The target is a response regulatory domain-containing protein from Acidobacteriota.

Target sequence: MESVRVLLVDDEAALLDLLKKYLERLGYEVDACAAPEDAVACFDADPKRYAVVLTDLTLPGMNGEQLLEHMMGRNPALRAIITSGYPYVPRSKNIVFLQKPFLPKMLAEAIGKVVKKPGA

Starting nanobody, numbered sequentially along the chain: QVQLQESGGGLVQAGDSLRLSCAASGRTFNIVIMGWFRQAPGKEREFVAGIDWDDGSTHYADFVKGRFTISRDNVKNTVYLQMNSLKPEDTAVYYCAALWFGTDPDHPGPSLYWGQGTQVTVSS

Backbone model:
């Protein structure tokens, strides 16, 4: 069974814990980072490891957009999902935006669509 | 939009058991996972156990080591934490939490709802 690996970034640690468990139930492998610095370190260790990066736009220090700019500089083919309570227009076709609030199946569908189009 | 009410905490001796309850009310339709976190004095809040709302799959922190069991009553929207073989290091405030994906703009999901906590004290 091949598993898809997700990098999950959000500054609320308890939320990360439960979101990670939810995504793992859907069949994904998940690395979860509460700080953008940790996410950068995790990503830079193997920039092709993740099928998708899922990040909140609002993070302390380096926001989710800056985080994705760094990661896409390392891996231009990276696919990502940004979440925010505010409107956001992605700068890249590789970024999907999910405006909060959204239903669990909207998140699952967004991830599924992203991973079904690798290298196409 | 969701209220969580814990009960069942108390003072017990090492080796005893306790059962915590967390009743969810309000707009519970959007809950995805319910679970328990705990916070001991001087420590960060840590995950203890969780249960998926739709299929009942359970999750446990490694330190639980089979001593705790999470379950739910589908009719009452209540989760339980059965705590057996309690140790002094289990002393903490136990918080019920719900991962919520609501459509309410005032509380945009995904986010957590928290109970007020229930104290568990295990004396040697």
């Amino acid at each position: 069974m091949e598993s898809v690996r997700v990098l999950l970034v959000d500054d609320e640690a308890a939320l990360l814990d439960l979101l990670k468990k939810y995504l793992e139930r859907l069949g994904y492998e998940v690395d979860a980072c509460a700080a953008p610095e940790d996410a950068v370190a995790c990503f830079d260790a193997d920039p092709k490891r993740y099928a998708v990066v899922l990040t909140d736009l609002t993070l302390p220090g380096m926001n989710g957009e800056q985080l994705l700019e760094h990661m896409m500089g390392r891996n231009p083919a990276l696919r990502a999902i940004i979440t925010s309570g505010y409107p956001y227009v992605p700068r890249s076709k590789n970024i999907v935006f999910l405006q909060k609030p959204f239903l669990p199946k909207m998140l699952a569908e967004a991830i599924g669509k992203v991973v079904k189009k690798p290298g196409a | 939009q969701v209220q969580l009410q814990e009960s069942g905490g108390g003072l017990v001796q090492a080796g005893d058991s306790l059962r915590l309850s967390c009743a969810a009310s309000g707009r519970t339709f959007n809950i995805v996972i319910m679970g328990w976190f705990r916070q001991a004095p001087g420590k960060e809040r840590e995950f203890v156990a969780g249960i998926d709302w739709d299929d009942g799959s359970t999750h446990y922190a490694d330190f639980v080591k089979g001593r705790f069991t999470i379950s739910r009553d589908n009719v009452k929207n209540t989760v339980y934490l059965q705590m057996n073989s309690l140790k002094p290091e289990d002393t903490a405030v136990y918080y019920c939490a719900a991962l919520w994906f609501g459509t309410d703009p005032d509380h945009p999901g995904p986010s957590l709802y928290w109970g007020q906590g229930t104290q568990v004290t295990v004396s040697s």

All structures and binding effects described here came from computational predictions, not from measurements.

## Variant 1: Ser57Ala/Phe101Pro

The binder's Ser57, in CDR2, had no stable target contact, while its Phe101, in CDR3, lay against target Leu19, Phe102, Leu103, Pro104 and Leu107. The Ser57Ala/Phe101Pro variant showed greatly reduced predicted binding, and no reliable complex was modelled. Removing a large ring from that hydrophobic patch was the likelier cause, though the two mutations were not separated.

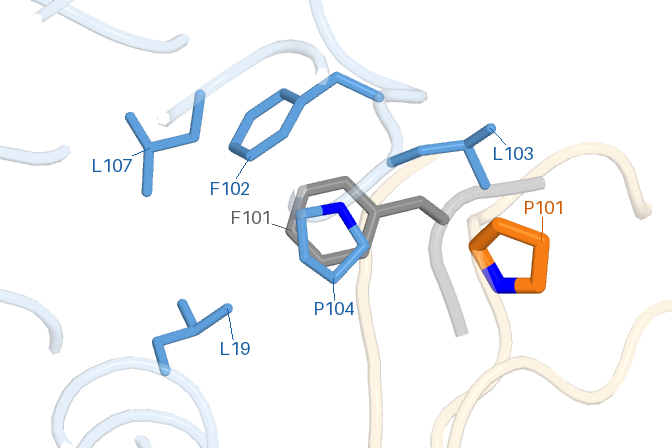
Phe101Pro near target Leu19, Phe102, Leu103, Pro104 and Leu107, with the old side chain gray, the new one orange and target residues blue. Dashes in these pictures mark polar contacts in a single prediction; the text follows the consensus of the predictions, so the two can differ.

## Variant 2: Ser57Pro/Phe101Leu

The same two binder residues changed, the noncontacting serine and the phenylalanine on the hydrophobic patch. This variant was predicted to perform far worse than the current lead, still the starting nanobody, and its placement was uncertain. Leucine is hydrophobic but lacks the ring's broad face, and proline may also have strained CDR2.

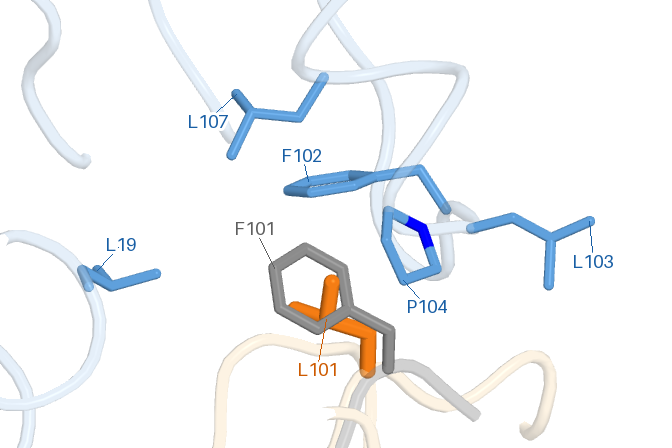
Phe101Leu beside target Leu19, Phe102, Leu103, Pro104 and Leu107.

## Variant 3: Leu99Ile

The binder's Leu99, in CDR3, rested on the target's helical Leu18 and Leu19. Following Leu99Ile, the binder was expected to bind much more weakly, with no dependable binding mode. Isoleucine is the same size but branches closer to the backbone, so shape probably mattered here.

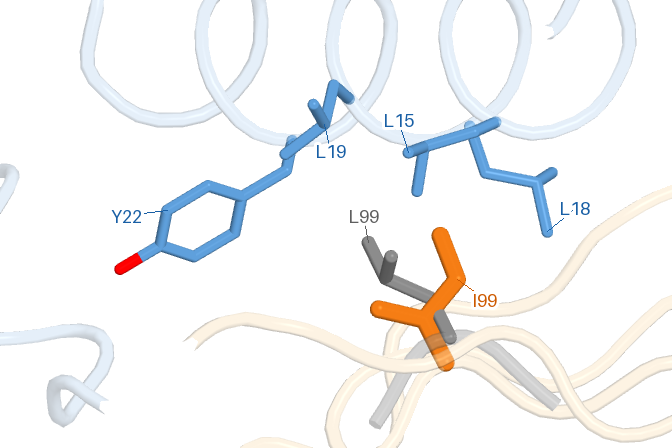
Leu99Ile, overlaid on the earlier design's pose, with target Leu15, Leu18, Leu19 and Tyr22.

## Variant 4: Pro110Leu

Pro110, in the binder's CDR3, contacted target Lys100 and Phe102. The Pro110Leu variant showed sharply reduced predicted binding and could not be placed reliably. Proline restricts the backbone while offering a compact nonpolar surface, and leucine may have lost both advantages.

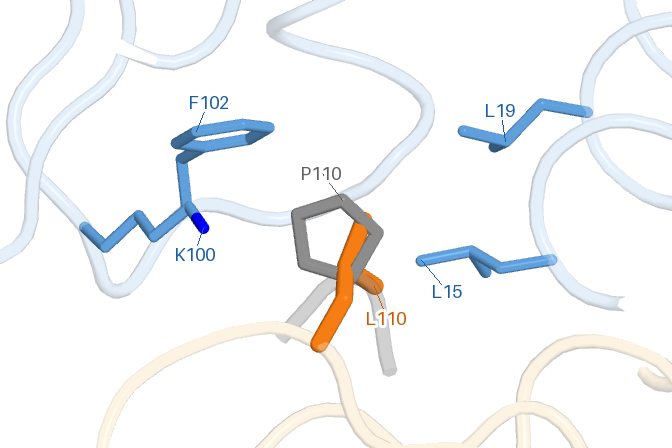
Pro110Leu with target Leu15, Leu19, Lys100 and Phe102.

## Variant 5: Asn30Pro

The binder's Asn30, in CDR1, only grazed target Leu103. In the prediction, Asn30Pro performed far worse than the current lead and gave no trustworthy complex. So slight a contact did not explain the result, but proline may have distorted CDR1.

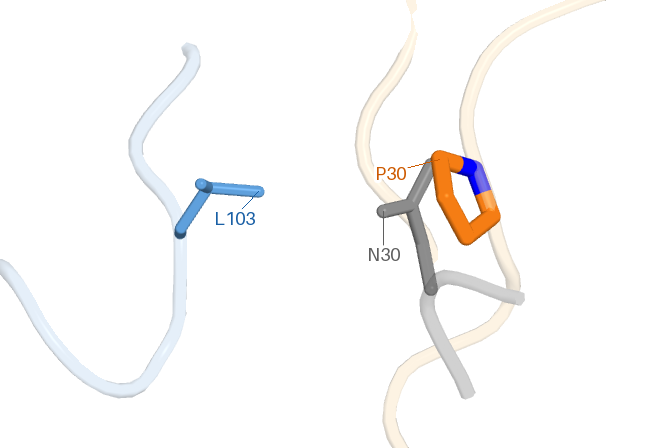
Asn30Pro near target Leu103.

## Variant 6: Val32Ala/Pro110Ser

In the binder, Val32 of CDR1 touched target Tyr22 and Pro104, and Pro110 touched target Lys100 and Phe102. With both mutations, modelled binding was much weaker and the orientation was unresolved. Each removed nonpolar surface, and serine probably loosened CDR3, so either could have been responsible.

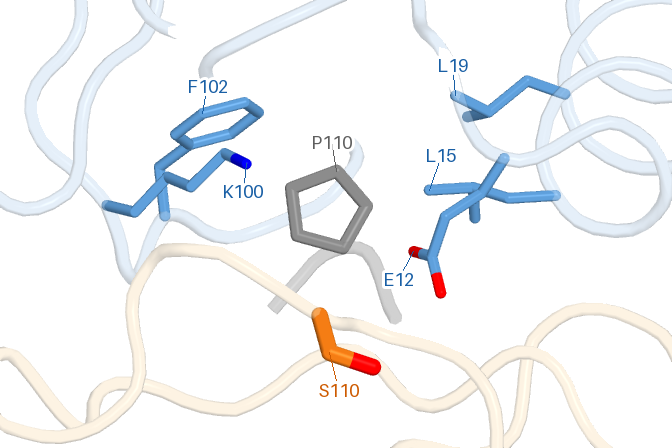
Pro110Ser, overlaid on the earlier design's pose, with target Leu15, Leu19, Lys100 and Phe102.

## Variant 7: Val32Gly/Gly109Ser

This pair changed the binder's Val32, against target Tyr22 and Pro104, and its CDR3 Gly109, which brushed target Lys100, Pro101 and Phe102. The variant showed a large drop in predicted binding, with no credible placement. Losing the valine side chain could have left a gap, or serine could have disfavored a turn that needed glycine.

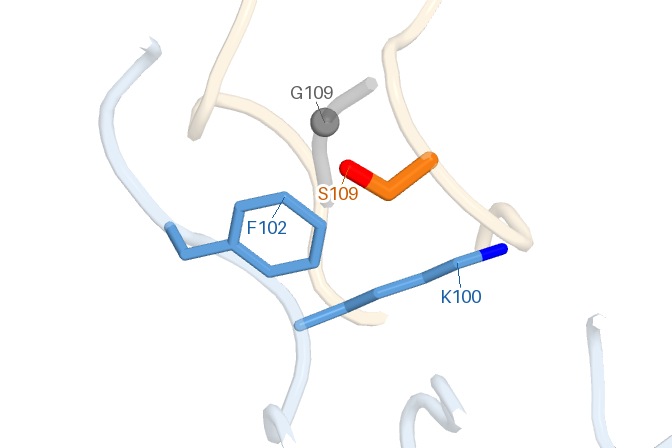
Gly109Ser, overlaid on the earlier design's pose, near target Lys100 and Phe102.

## Variant 8: Ile33Met/Met34Val

In the binder's CDR1, Ile33 sat against target Leu18, Lys21 and Tyr22, while Met34 made no lasting target contact. This variant was predicted to perform better than the current lead and replaced it.

Met33 kept Leu18 and Lys21 but lost Tyr22, and Val34 stayed off the target. The salt bridge from binder Asp54 to target Arg25 also disappeared, so the contacts did not explain the gain. Flexible methionine may have fitted the helix more easily, or valine may have adjusted the loop's support from within the nanobody.

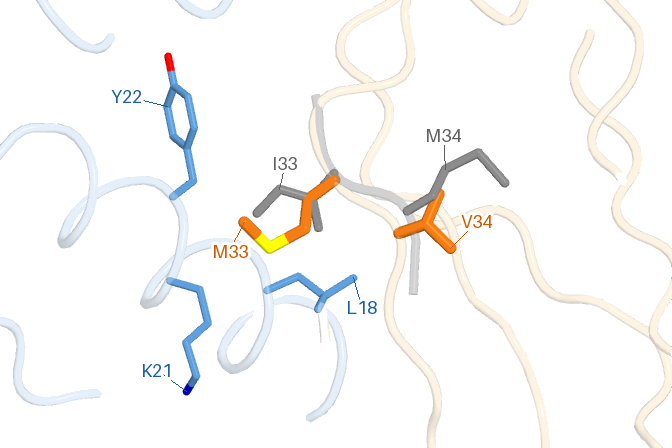
Ile33Met/Met34Val with target Leu18, Lys21 and Tyr22.

## Variant 9: Met33Leu

The binder's new Met33 contacted target Leu18 and Lys21. Following Met33Leu, it was expected to bind about as strongly as before, and the current lead kept methionine. Leu33 touched only Leu18, suggesting that covering this leucine mattered more than reaching Lys21.

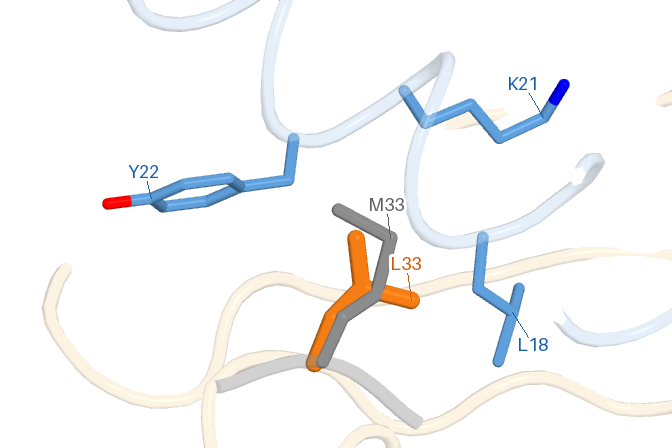
Met33Leu with target Leu18, Lys21 and Tyr22.

## Variant 10: Ala97Phe

Ala97, at the base of the binder's CDR3, had only marginal contact with target Leu18. The Ala97Phe variant showed much poorer predicted binding and no well-defined complex. There was probably no room for a ring here, since binder Phe37, Phe47 and Leu99 already surrounded Leu18.

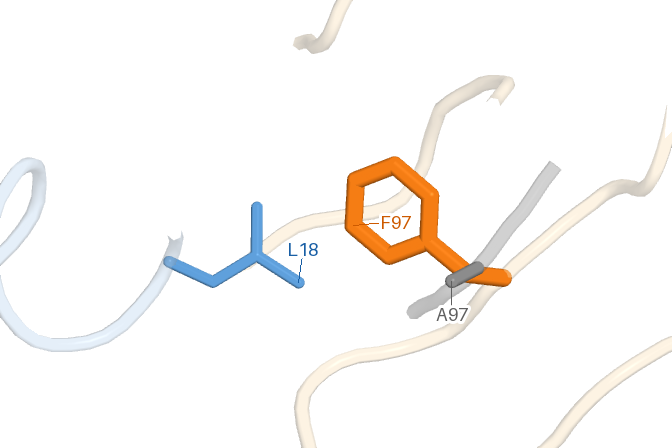
Ala97Phe beside target Leu18.

## Variant 11: Asp52Phe

The binder's Asp52, in CDR2, lay against target Arg25 and formed a salt bridge with it. Asp52Phe was computed to perform better than the current lead and was carried forward alongside Ile33Met/Met34Val.

Phe52 contacted target Lys21, Tyr22 and Arg25, and binder Asp54 regained its salt bridge to Arg25. Lysine and arginine have long nonpolar stems that, like a tyrosine ring, can support an aromatic side chain. With binder Asp54 and Asp55 pairing with the arginine's charge, position 52 was apparently more useful for packing.

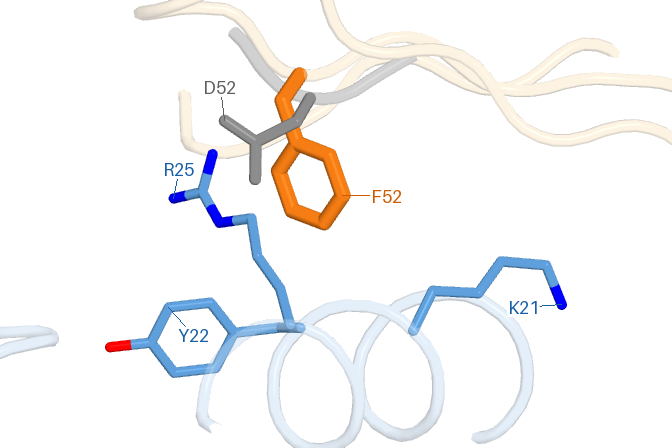
Asp52Phe with target Lys21, Tyr22 and Arg25.

## Variant 12: Phe101Leu/Pro110Leu

In the updated lead, binder Phe101 still covered target Leu19 and the patch around Pro104, while binder Pro110 touched target Phe102. After both became leucine, predicted binding was much weaker and no convincing complex emerged. Pro110Leu had been damaging alone in the starting design, so the share due to Phe101Leu remained unclear.

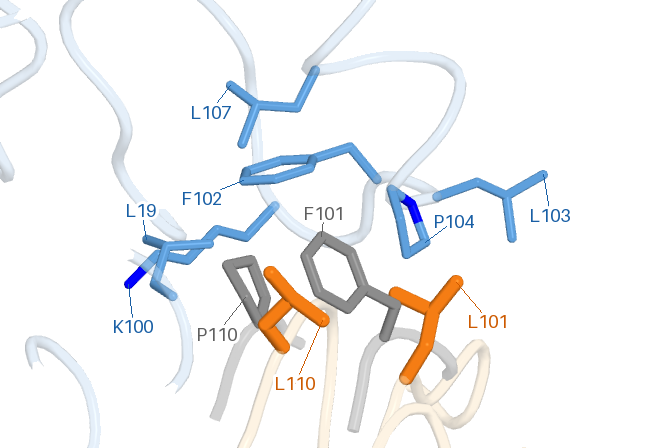
Phe101Leu/Pro110Leu with target Leu19, Lys100, Phe102, Leu103, Pro104 and Leu107.

## Variant 13: His59Asp/Phe101Ile

The binder's His59, in CDR2, leaned on target Lys21, and its Phe101 occupied the hydrophobic patch. The His59Asp/Phe101Ile variant showed greatly reduced predicted binding.

Asp59 formed a salt bridge with Lys21 but also approached the target's negatively charged Glu24. Ile101 retained target Phe102, Leu103 and Pro104 while losing Leu19 and Leu107. Binder Val32 and Thr103 picked up contacts with target Pro104 and Leu103, respectively. Charge repulsion, a less completely filled patch, or both may have outweighed these additions.

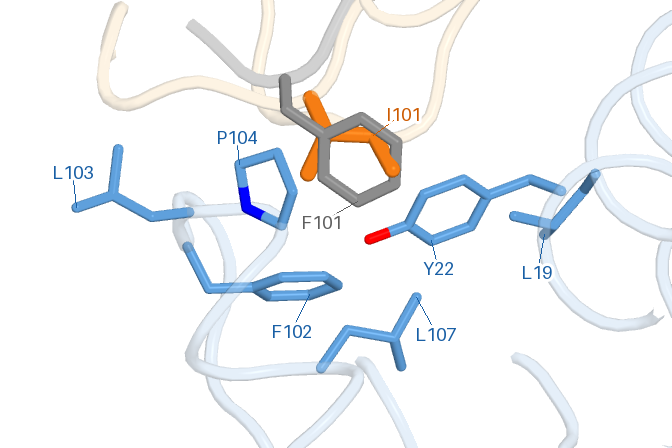
Phe101Ile with target Leu19, Tyr22, Phe102, Leu103, Pro104 and Leu107.

## Variant 14: Leu99Val

Binder Leu99 still met target Leu18 and Leu19. Leu99Val was predicted to perform far worse than the current lead, without a reliable orientation. Like isoleucine, valine branches next to the backbone, which strengthened the inference that this site needed leucine's bulk farther out.

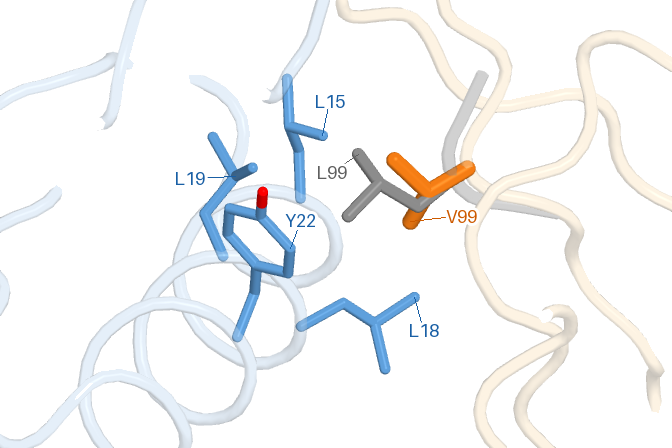
Leu99Val with target Leu15, Leu18, Leu19 and Tyr22.

## Variant 15: Met33Phe/Phe101Tyr

The binder's Met33 touched target Leu18 and Lys21, and its Phe101 lay among nonpolar target residues, including Leu19 and Leu107. Following these mutations, the binder was expected to bind far more weakly, and its position was poorly determined. A ring at 33 may have crowded the helix, or tyrosine may have buried its hydroxyl without a partner.

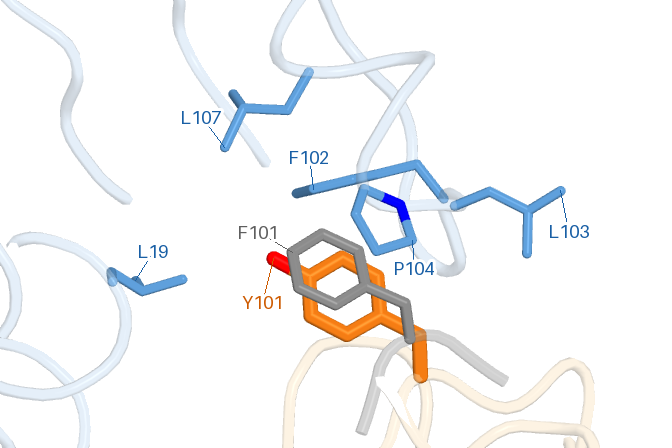
Phe101Tyr with target Leu19, Phe102, Leu103, Pro104 and Leu107.

## Variant 16: Phe101Val

Here binder Phe101, which spanned target Leu19, Phe102, Leu103, Pro104 and Leu107, changed by itself. The Phe101Val variant showed a steep fall in predicted binding and no dependable complex. This isolated the importance of the position, and valine was probably too short to bridge the patch.

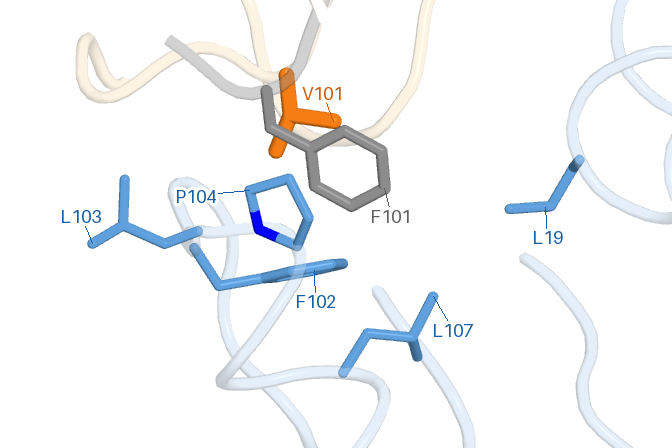
Phe101Val with target Leu19, Phe102, Leu103, Pro104 and Leu107.

## Variant 17: Asp55Lys/Pro108Tyr

The binder's Asp55, in CDR2, formed a salt bridge with target Arg25, and its Pro108, in CDR3, rested on target Lys100 and Pro101. This variant was predicted to perform far worse than the current lead.

Lys55 made no stable contact. Tyr108 kept the proline's partners and added target Gly85, but binder Phe101 lost target Leu19. Reversing the charge near Arg25 and shifting CDR3 were both plausible causes.

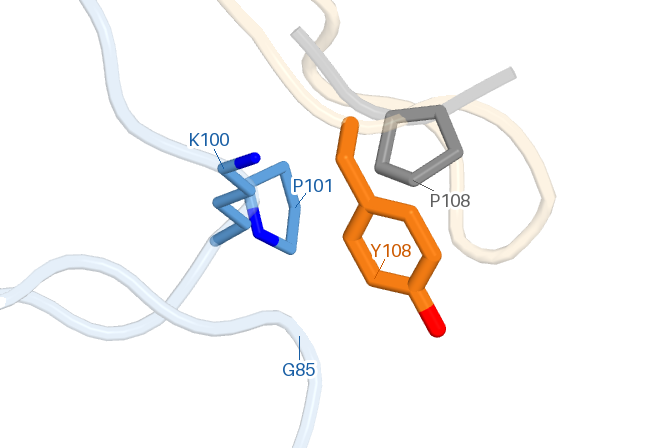
Pro108Tyr with target Gly85, Lys100 and Pro101.

## What the predictions favored

The best design was Ile33Met/Met34Val/Asp52Phe, from variant 11. Its predicted binding was far better than the start's, although the modelled interface was only moderately confident.

Final sequence: QVQLQESGGGLVQAGDSLRLSCAASGRTFNIVMVGWFRQAPGKEREFVAGIFWDDGSTHYADFVKGRFTISRDNVKNTVYLQMNSLKPEDTAVYYCAALWFGTDPDHPGPSLYWGQGTQVTVSS

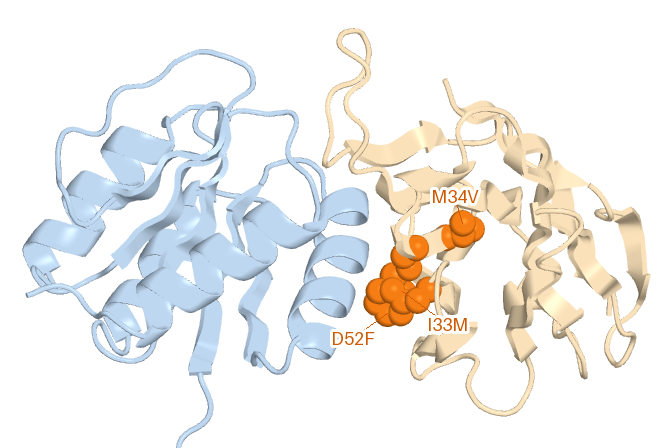
The whole final complex, with the target pale blue, the binder pale orange and side chains that differ from the start as orange spheres.

The predictions favored closely fitted hydrophobic side chains in the binder's CDR3: phenylalanine at 101 for the patch between target Leu19 and Leu107, leucine at 99 for target Leu18 and Leu19, and proline at 110 beside target Phe102. Binder Phe37, Phe47, Leu112 and Trp114 covered the target helix from Ala14 to Lys21, but were never varied.

Along that helix, methionine or leucine suited binder position 33, and phenylalanine at 52 suited target Lys21, Tyr22 and Arg25, with binder Asp54 and Asp55 supplying salt bridges to the arginine.

The clearest things to avoid in the binder were isoleucine or valine at 99, valine at 101, leucine at 110, proline at 30 and a bulky ring at 97. Paired mutations also cautioned, less conclusively, against other replacements at 101, shrinking Val32, altering Pro108 or Gly109, and placing a positive charge near target Arg25 or a negative one near target Glu24.